The target is a coiled coil domain-containing protein from Spirochaetaceae, and the stretch used here may be only one domain of it. Target sequence: MATREEFIQKLKTKLDDWNANIDELEAQLHKVEEGSREKLQTQIQELKKKRDEARSDLHRVQSASAEAFEDMRDGLELAWDSVSEAFRSALHRFLD

The binder is a 63-residue miniprotein built mainly from two helices. Starting sequence: MSSSSSSSDIDDAIIDALDDFFEMIEALEESGASSITISFAALFAFEPLSEALRRLLRRRARQ

Computed backbone of the complex, before any changes:
């Protein structure tokens, strides 16, 4: 079973991956055709917004009581279990 | 591929993959999940999303 510190470190690593992907999308933006570029720019801004919210929420978890942390972890497990299969299935068409 | 894959087809696929990610977030919001729960689910979801994006960008570079 992962400790609280291991769980938080895992989330920090995922946040770093998120940042790297935003940077890569921005670097490629000028190569996208003009008709799609505006939409991708909007999506990148939304990614940045969600990333900022996730960073803030991660800081809140680091200061949570042990009881609150366990509630947060339990909530995540239920939520991710509910959506992960459908989401991975939707993305599978892009994962040759 | 049946027809030549253009860069606009790959750009559309990138947009679609990102839309799938946002649709997952919306589904969690509609289920009443908390902001923290949604943020953490999004962090976990970003791993398969980033793999899809990396493959699409790699395909684009080959064209």

No binding is measured here: the structures are models, and every verdict on affinity is a computed one, drawn from how a structure prediction model rates the interface.

The site runs along the target's helices. Much of it is greasy, with F7, L11, L15, W18, L47, V61, L76, W80, V83, F87, L91 and F94 all exposed to the binder. Charged residues lie among them: K14, K39 and K50 are positive, E33 and D57 negative. In the starting model, binder helix 1 lays I15, L18, F21, F22, M24 and L28 against this surface, while helix 2 brings I36, F40, L43, F44 and F46. Binder D19, E29 and E47 pair with target K39, K50 and K14. This design is the first lead.

Trial 1 makes two substitutions in helix 1, D19H and F21A. In comparison to the current lead, the binder carrying them shows a large predicted loss of affinity for the target. D19 forms a salt bridge with target K39 and a hydrogen bond to Q43; H19 keeps only a faint touch on Q43. F21 packs against W18, L47 and F87, and A21 is left with slight contact to F87 and L91. Both losses probably matter, one of charge pairing and one of aromatic bulk, but the trial can't divide the blame. The lead stands.

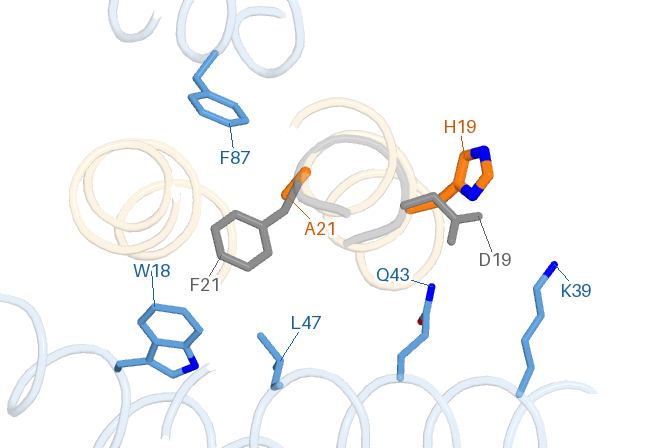
Close-up of D19H and F21A, with the old side chains in gray, the new ones in orange, and target residues W18, K39, Q43, L47 and F87 in blue. Here and below, any dashes link polar atoms that lie close in one sampled model; the discussion ignores those that don't recur across predictions.

Trial 2 pairs A13L in helix 1 with A45Y in helix 2. When they are introduced, the modelled complex with the target is weaker, and the lead stays. The contacts hardly explain it: L13 still packs on F94, as A13 does, and Y45 still meets W80 and F87. Only D20's packing on F87 disappears. Tyrosine may simply be too bulky for a spot that alanine fills.

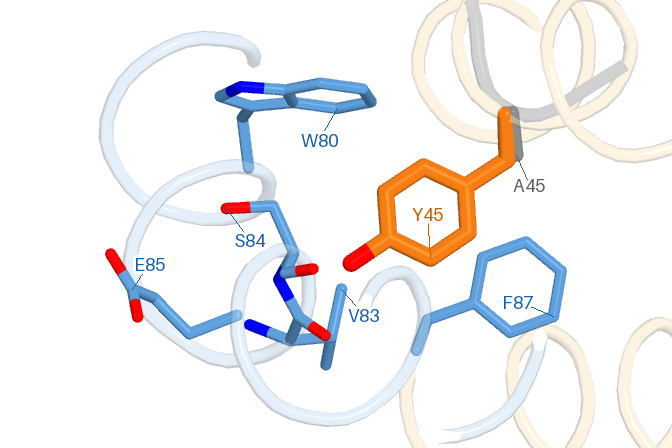
Close-up of A45Y beside target residues W80, V83, S84, E85 and F87.

Trial 3 puts F40P and S50V into helix 2. The likely effect is that predicted binding gets much weaker, so neither is kept. F40 packs on F7, L11, V61 and L76, while S50 only grazes N21. The model finds no pose for the variant that can be trusted, so its new contacts can't be read. Proline tends to disrupt a helix and is far smaller than phenylalanine, a plausible reason for the failure.

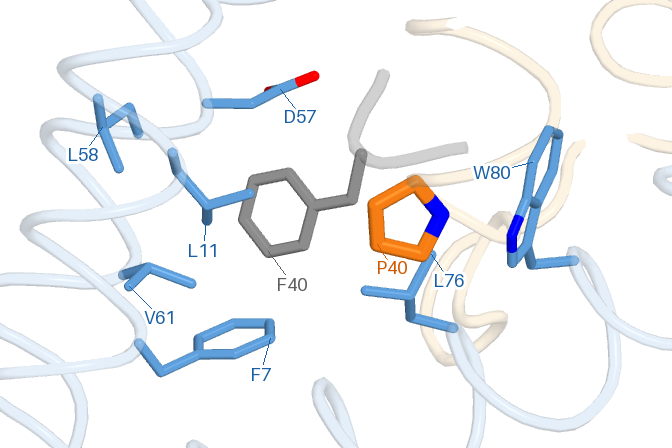
Close-up of F40P, with the variant laid onto the earlier design's pose, near target residues F7, L11, D57, L58, V61, L76 and W80.

Trial 4 tests S35V and A52M, both in helix 2. Judged against the current lead, the variant's predicted hold on the target is looser, and the lead is unchanged. S35 hydrogen-bonds to D57, which V35 merely brushes. M52 does gain packing on L91, F94 and L95, where A52 has little, but L49 loses L91 and R55 loses L95. The new methionine may be displacing its neighbours' contacts rather than adding to them.

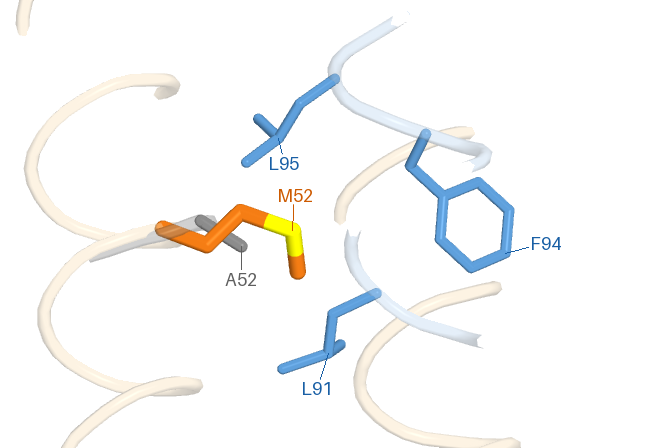
Close-up of A52M with target residues L91, F94 and L95.

Trial 5 combines T37I and F46M in helix 2. In comparison to the current lead, the binder carrying them shows a predicted gain in affinity for the target. I37 now packs on G75, where T37 has only light contact. M46 keeps W18 but gives up N21 and L47, so the gain doesn't come from more contact at 46. The extra greasy surface at 37 may help, though the two changes aren't separated. Both carry forward in the new lead.

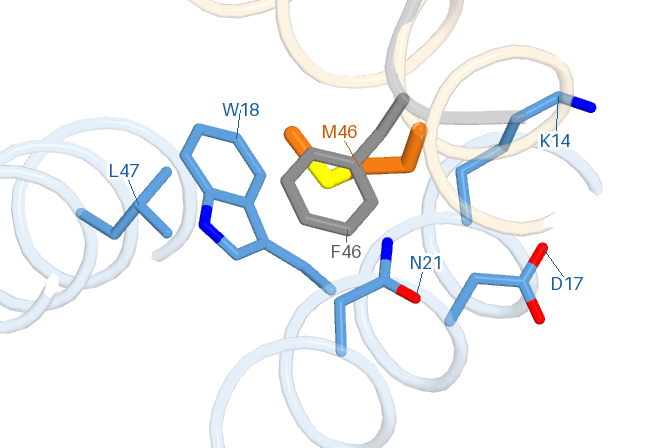
Close-up of F46M near target residues K14, D17, W18, N21 and L47.

Trial 6 introduces I15E in helix 1 and A42M in helix 2. With these in place, the complex with the target is predicted to be much weaker, and the lead stays. I15 packs on S36 and K39, and its backbone hydrogen-bonds to Q43. E15 keeps the backbone bond and adds a salt bridge to K39, but loses S36. M42 adds K50 to the W18 contact that A42 has. The new ion pair evidently doesn't rescue the design; losing a greasy side chain at 15 may cost more than the charge returns.

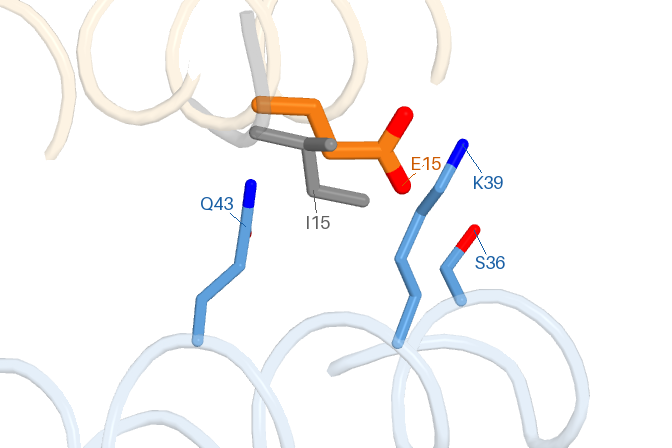
Close-up of I15E with target residues S36, K39 and Q43.

Trial 7 tries I15L and L28E, both in helix 1. The likely effect is that predicted binding gets weaker, and the lead is kept. L15 holds every contact of I15 and adds L40. L28 packs on A79 and V83, whereas E28 keeps only V83. A negative charge suits that greasy patch poorly, which makes L28E the likelier culprit, though the pair is never split.

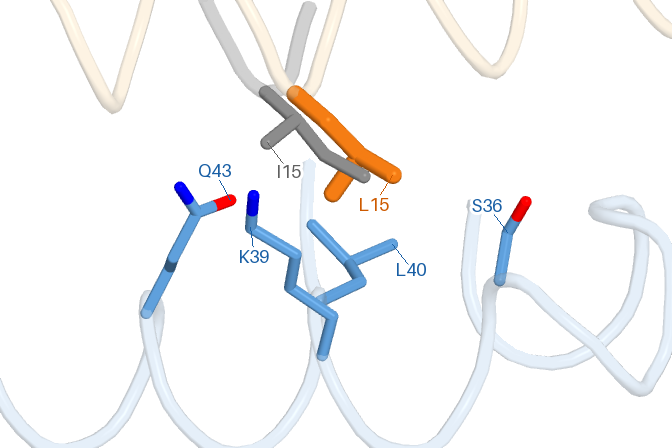
Close-up of I15L with target residues S36, K39, L40 and Q43.

Trial 8 makes L53I and R60T in helix 2. Judged against the current lead, this variant's predicted hold on the target is looser, so neither substitution stays. I53 packs on L25 just as L53 does. R60 hydrogen-bonds to Q28, while T60 finds no lasting partner on the target. The shorter side chain probably can't reach, and that lost bond is the clearest change at either position.

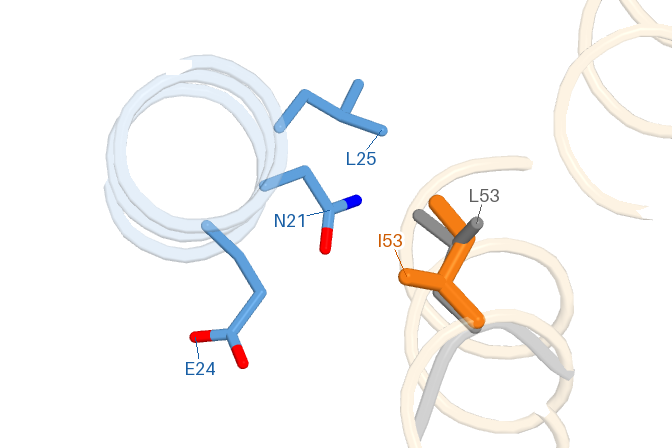
Close-up of L53I near target residues N21, E24 and L25.

Trial 9 makes four substitutions: I15V and L18I in helix 1, A33Y in the loop, and S50G in helix 2. In comparison to the current lead, the binder carrying them shows a predicted gain in affinity for the target. V15 trades S36 for packing on Q43 and keeps its backbone bond there. I18 swaps L25 for L47 and still packs on Q43. Y33 packs on A79, where A33 touches nothing steadily, while G50 gives up S50's hydrogen bond to N21. The aromatic ring at 33 is the plainest new contact, but credit belongs to the set. All four join T37I and F46M in the new lead.

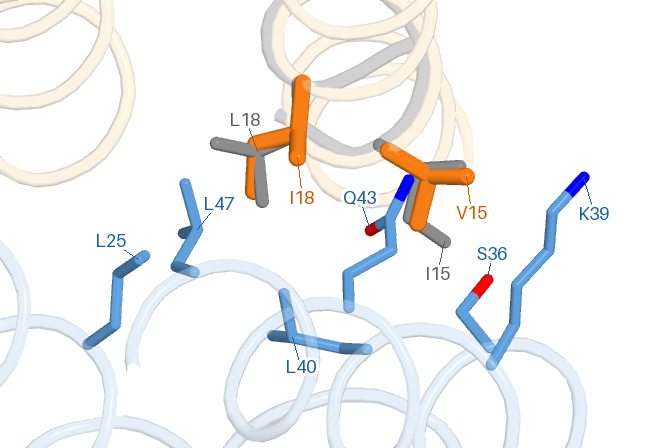
Close-up of I15V and L18I with target residues L25, S36, K39, L40, Q43 and L47.

Trial 10 places S35N, F40Y, A41F and R59D together in helix 2. When they are introduced, the predicted complex with the target is much weaker, and the lead holds. F40 packs on L11, D57, L58, V61 and L76; Y40 retains only L76. F41 gains A79, W80 and V83, N35 stays in light contact with D57, and D59 loses R59's hydrogen bond to the backbone of F94. Tyrosine's polar hydroxyl probably sits badly in F40's greasy surroundings.

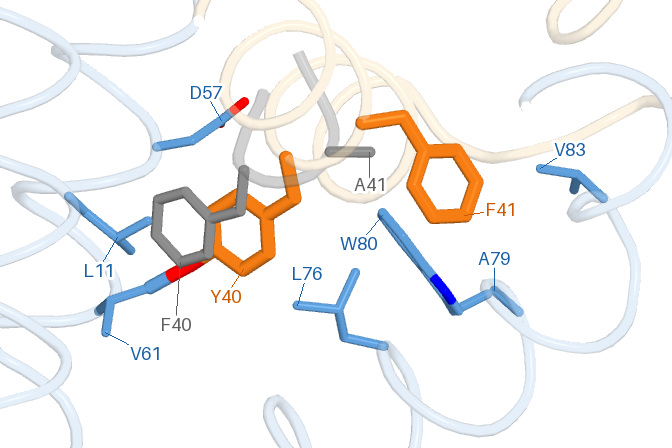
Close-up of F40Y and A41F with target residues L11, D57, V61, L76, A79, W80 and V83.

Trial 11 returns to D19H, now with R55Y in helix 2. The likely effect is that predicted binding gets much weaker, and the lead stays. H19 again loses the salt bridge to K39 and the hydrogen bond to Q43. R55 packs on L95, but Y55 has no steady contact. Histidine carries no negative charge to offer K39, which fits both trials of D19H, though each has a partner substitution.

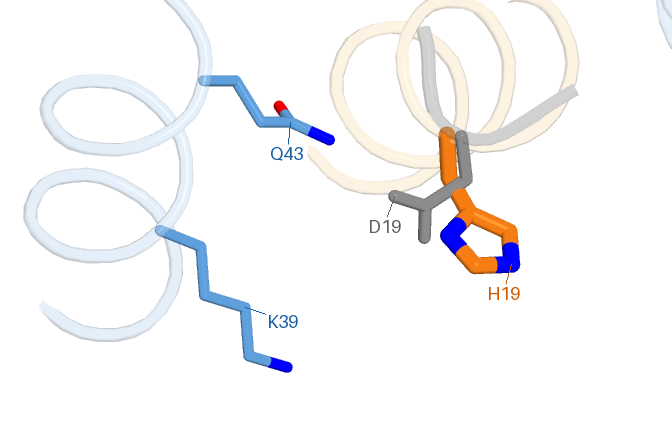
Close-up of D19H with target residues K39 and Q43.

Trial 12 changes four helix 2 neighbours: L43Y, M46R, E47Q and P48V. Judged against the current lead, the variant's predicted hold on the target is far looser, and nothing is carried over. In the lead, L43 packs on L11, K14, L15, W18 and A54, M46 on W18 and N21, and P48 on F87 and R88, while E47 forms a salt bridge with K14. The variant has no reliable modelled pose, so what replaces these contacts is unknown. E47Q does remove the charge that pairs with K14, a likely part of the cost.

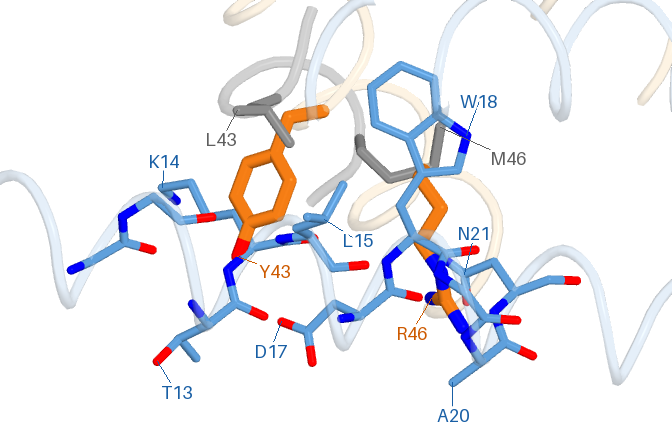
Close-up of L43Y and M46R, with the variant laid onto the earlier design's pose, near target residues K10, L11, T13, K14, L15, D17, W18, N19, A20 and N21.

Trial 13 sets D11E in helix 1 beside L43T, A45M and L53S in helix 2. In comparison to the current lead, the binder carrying them shows a predicted loss of affinity for the target. E11 keeps D11's packing on V32 and its hydrogen bond to the backbone of E33. T43 loses A54, S53 only grazes the L25 that L53 packs on, and M45 adds V83 to W80 and F87. Two greasy leucines become small polar residues, which probably outweighs the contact gained at 45.

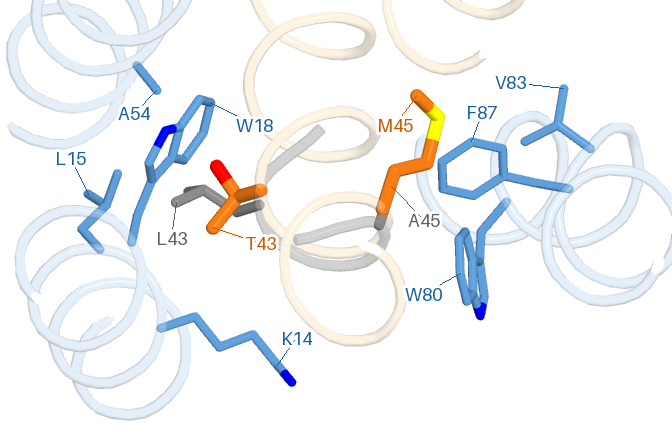
Close-up of L43T and A45M with target residues K14, L15, W18, A54, W80, V83 and F87.

Trial 14 combines S2P in the N-terminal loop with L57F in helix 2. With both in place, the complex with the target is predicted to be weaker, and the lead remains. Neither S2 nor P2 steadily touches the target. F57 keeps L57's contacts with E24 and Q28 and adds L25. Elsewhere, M24 loses V83 and L28 loses A79. Nothing at the two substituted positions explains the drop.

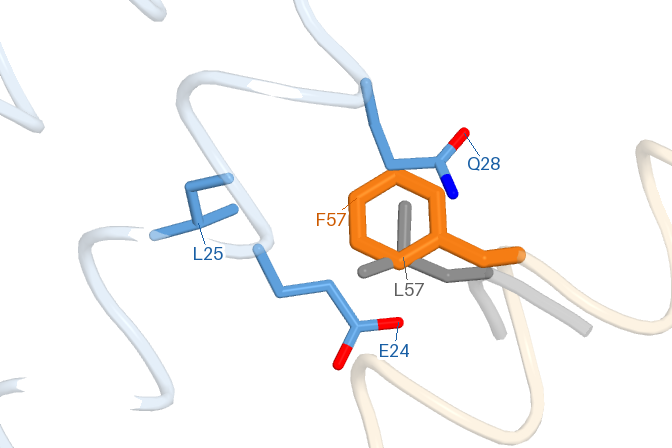
Close-up of L57F with target residues E24, L25 and Q28.

Trial 15 tests M24F in helix 1 with I36P in helix 2. The likely effect is that predicted binding gets neither clearly stronger nor weaker, and the lead is kept as it is. F24 adds W80 to M24's packing on V83 and F87. P36 keeps D57 but loses R60 and M72. The gain at one position may offset the loss at the other, but the pair can't show it.

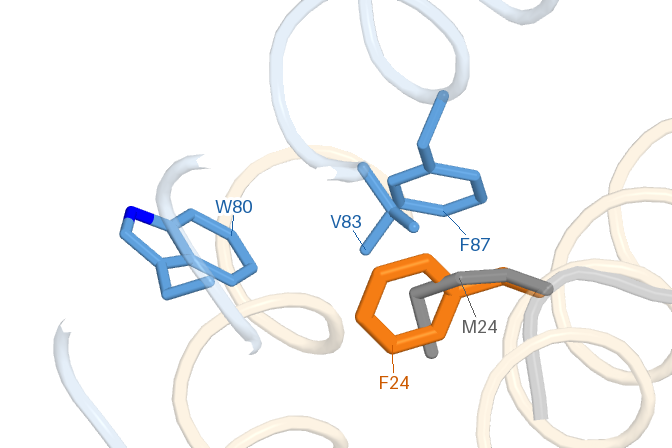
Close-up of M24F with target residues W80, V83 and F87.

Trial 16 makes I36R, F44M, P48K and R60K, all in helix 2. Judged against the current lead, the variant's predicted hold on the target is much looser, and the lead stands. R36 loses its packing on R60 and now sits near that like charge. M44 trades L76 for K10, K48 keeps R88 but loses F87, and K60 keeps the hydrogen bond to the backbone of K31 but not the packing. Positive charge added beside target arginines is a likely source of trouble.

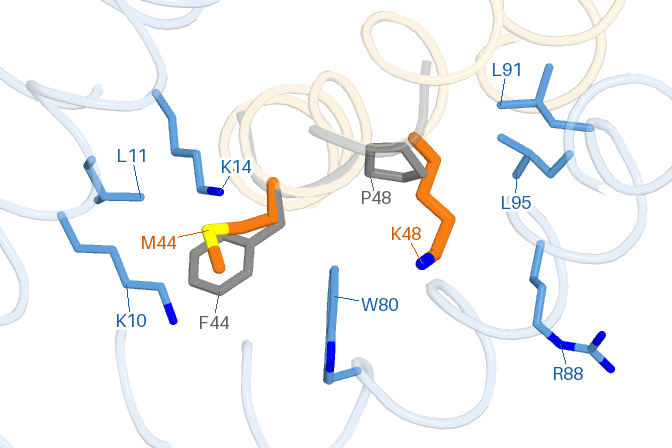
Close-up of F44M and P48K with target residues K10, L11, K14, W80, R88, L91 and L95.

Trial 17 puts four substitutions into helix 1: D11K, I14V, A17V and L28N. In comparison to the current lead, the binder carrying them shows a large predicted loss of affinity for the target. K11 looks better on paper, with a salt bridge to E33 and packing on V32 and S36. V14 and V17 keep the contacts of I14 and A17. N28 holds V83 but loses A79, and its polar side chain is a likely weak point in that greasy patch. The lead doesn't change.

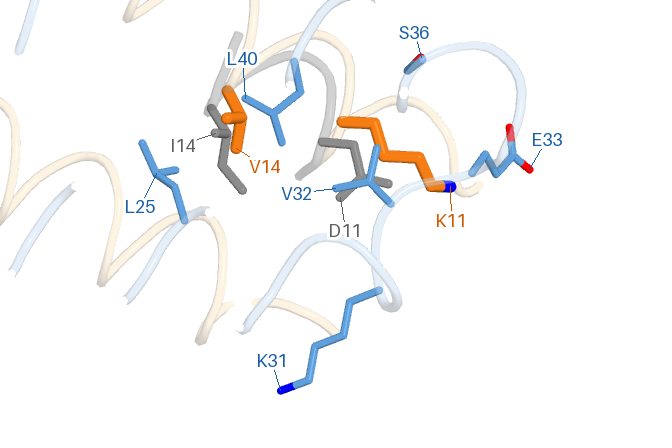
Close-up of D11K and I14V with target residues L25, K31, V32, E33, S36 and L40.

Trial 18 combines M24I and L28F in helix 1, Y33F in the loop, and A41Y in helix 2. When they are introduced, the predicted complex with the target is much weaker, and the lead stays. I24 gives up V83 for A86 and A90, F28 swaps A79 for F87, and F33 still packs on A79. Y41 gains packing on L76, W80 and V83 and a hydrogen bond to the backbone of L76, yet F44 loses L76 and A45 loses W80. Added bulk at 41 may be disturbing its neighbours.

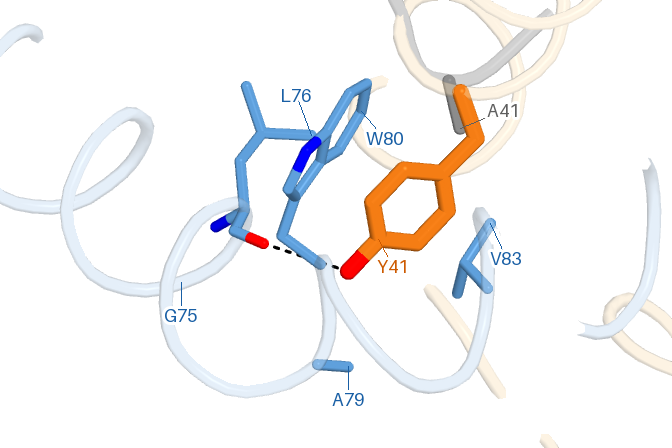
Close-up of A41Y with target residues G75, L76, A79, W80 and V83.

The overall best is the lead set in trial 9, predicted to bind better than the starting design. It carries I15V, L18I, A33Y, T37I, F46M and S50G. Final sequence: MSSSSSSSDIDDAIVDAIDDFFEMIEALEESGYSSIIISFAALFAMEPLGEALRRLLRRRARQ

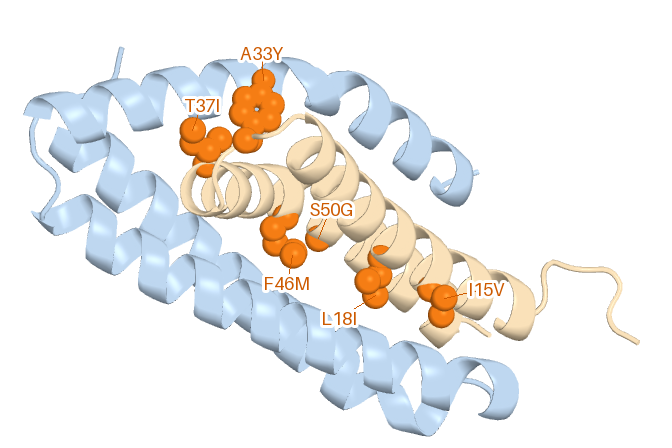
The whole final complex, with the target in pale blue, the binder in pale orange, and side chains that differ from the start shown as orange spheres.

Taken together, the predictions favor a binder that meets this target with a well-fitted greasy face and a few matched charges. Position 40 wants phenylalanine against L11, V61 and L76; both proline and tyrosine come with large losses. Position 43 wants leucine, since tyrosine and threonine both arrive in weaker designs. Position 28 also favors leucine beside A79 and V83, with glutamate, asparagine and phenylalanine all in losing sets. At 15, a greasy side chain looks safer than glutamate, and valine belongs to a winning set. Methionine at 46 and isoleucine at 37 improve the design together, as does tyrosine at 33 within its group of four.

Among the charges, D19 facing K39 is the one to protect: histidine there accompanies a large loss twice. E47 facing K14 is probably worth keeping too, though its only test is a crowded one. What to avoid is polar or charged side chains in the greasy patches, extra positive charge near R60 and R88, and bulk at 41 and 45, where alanine is never bettered. Added contacts alone are a poor guide, since several losing variants gain them. Most of these substitutions are tested in company, so each lesson is a lead to check one change at a time.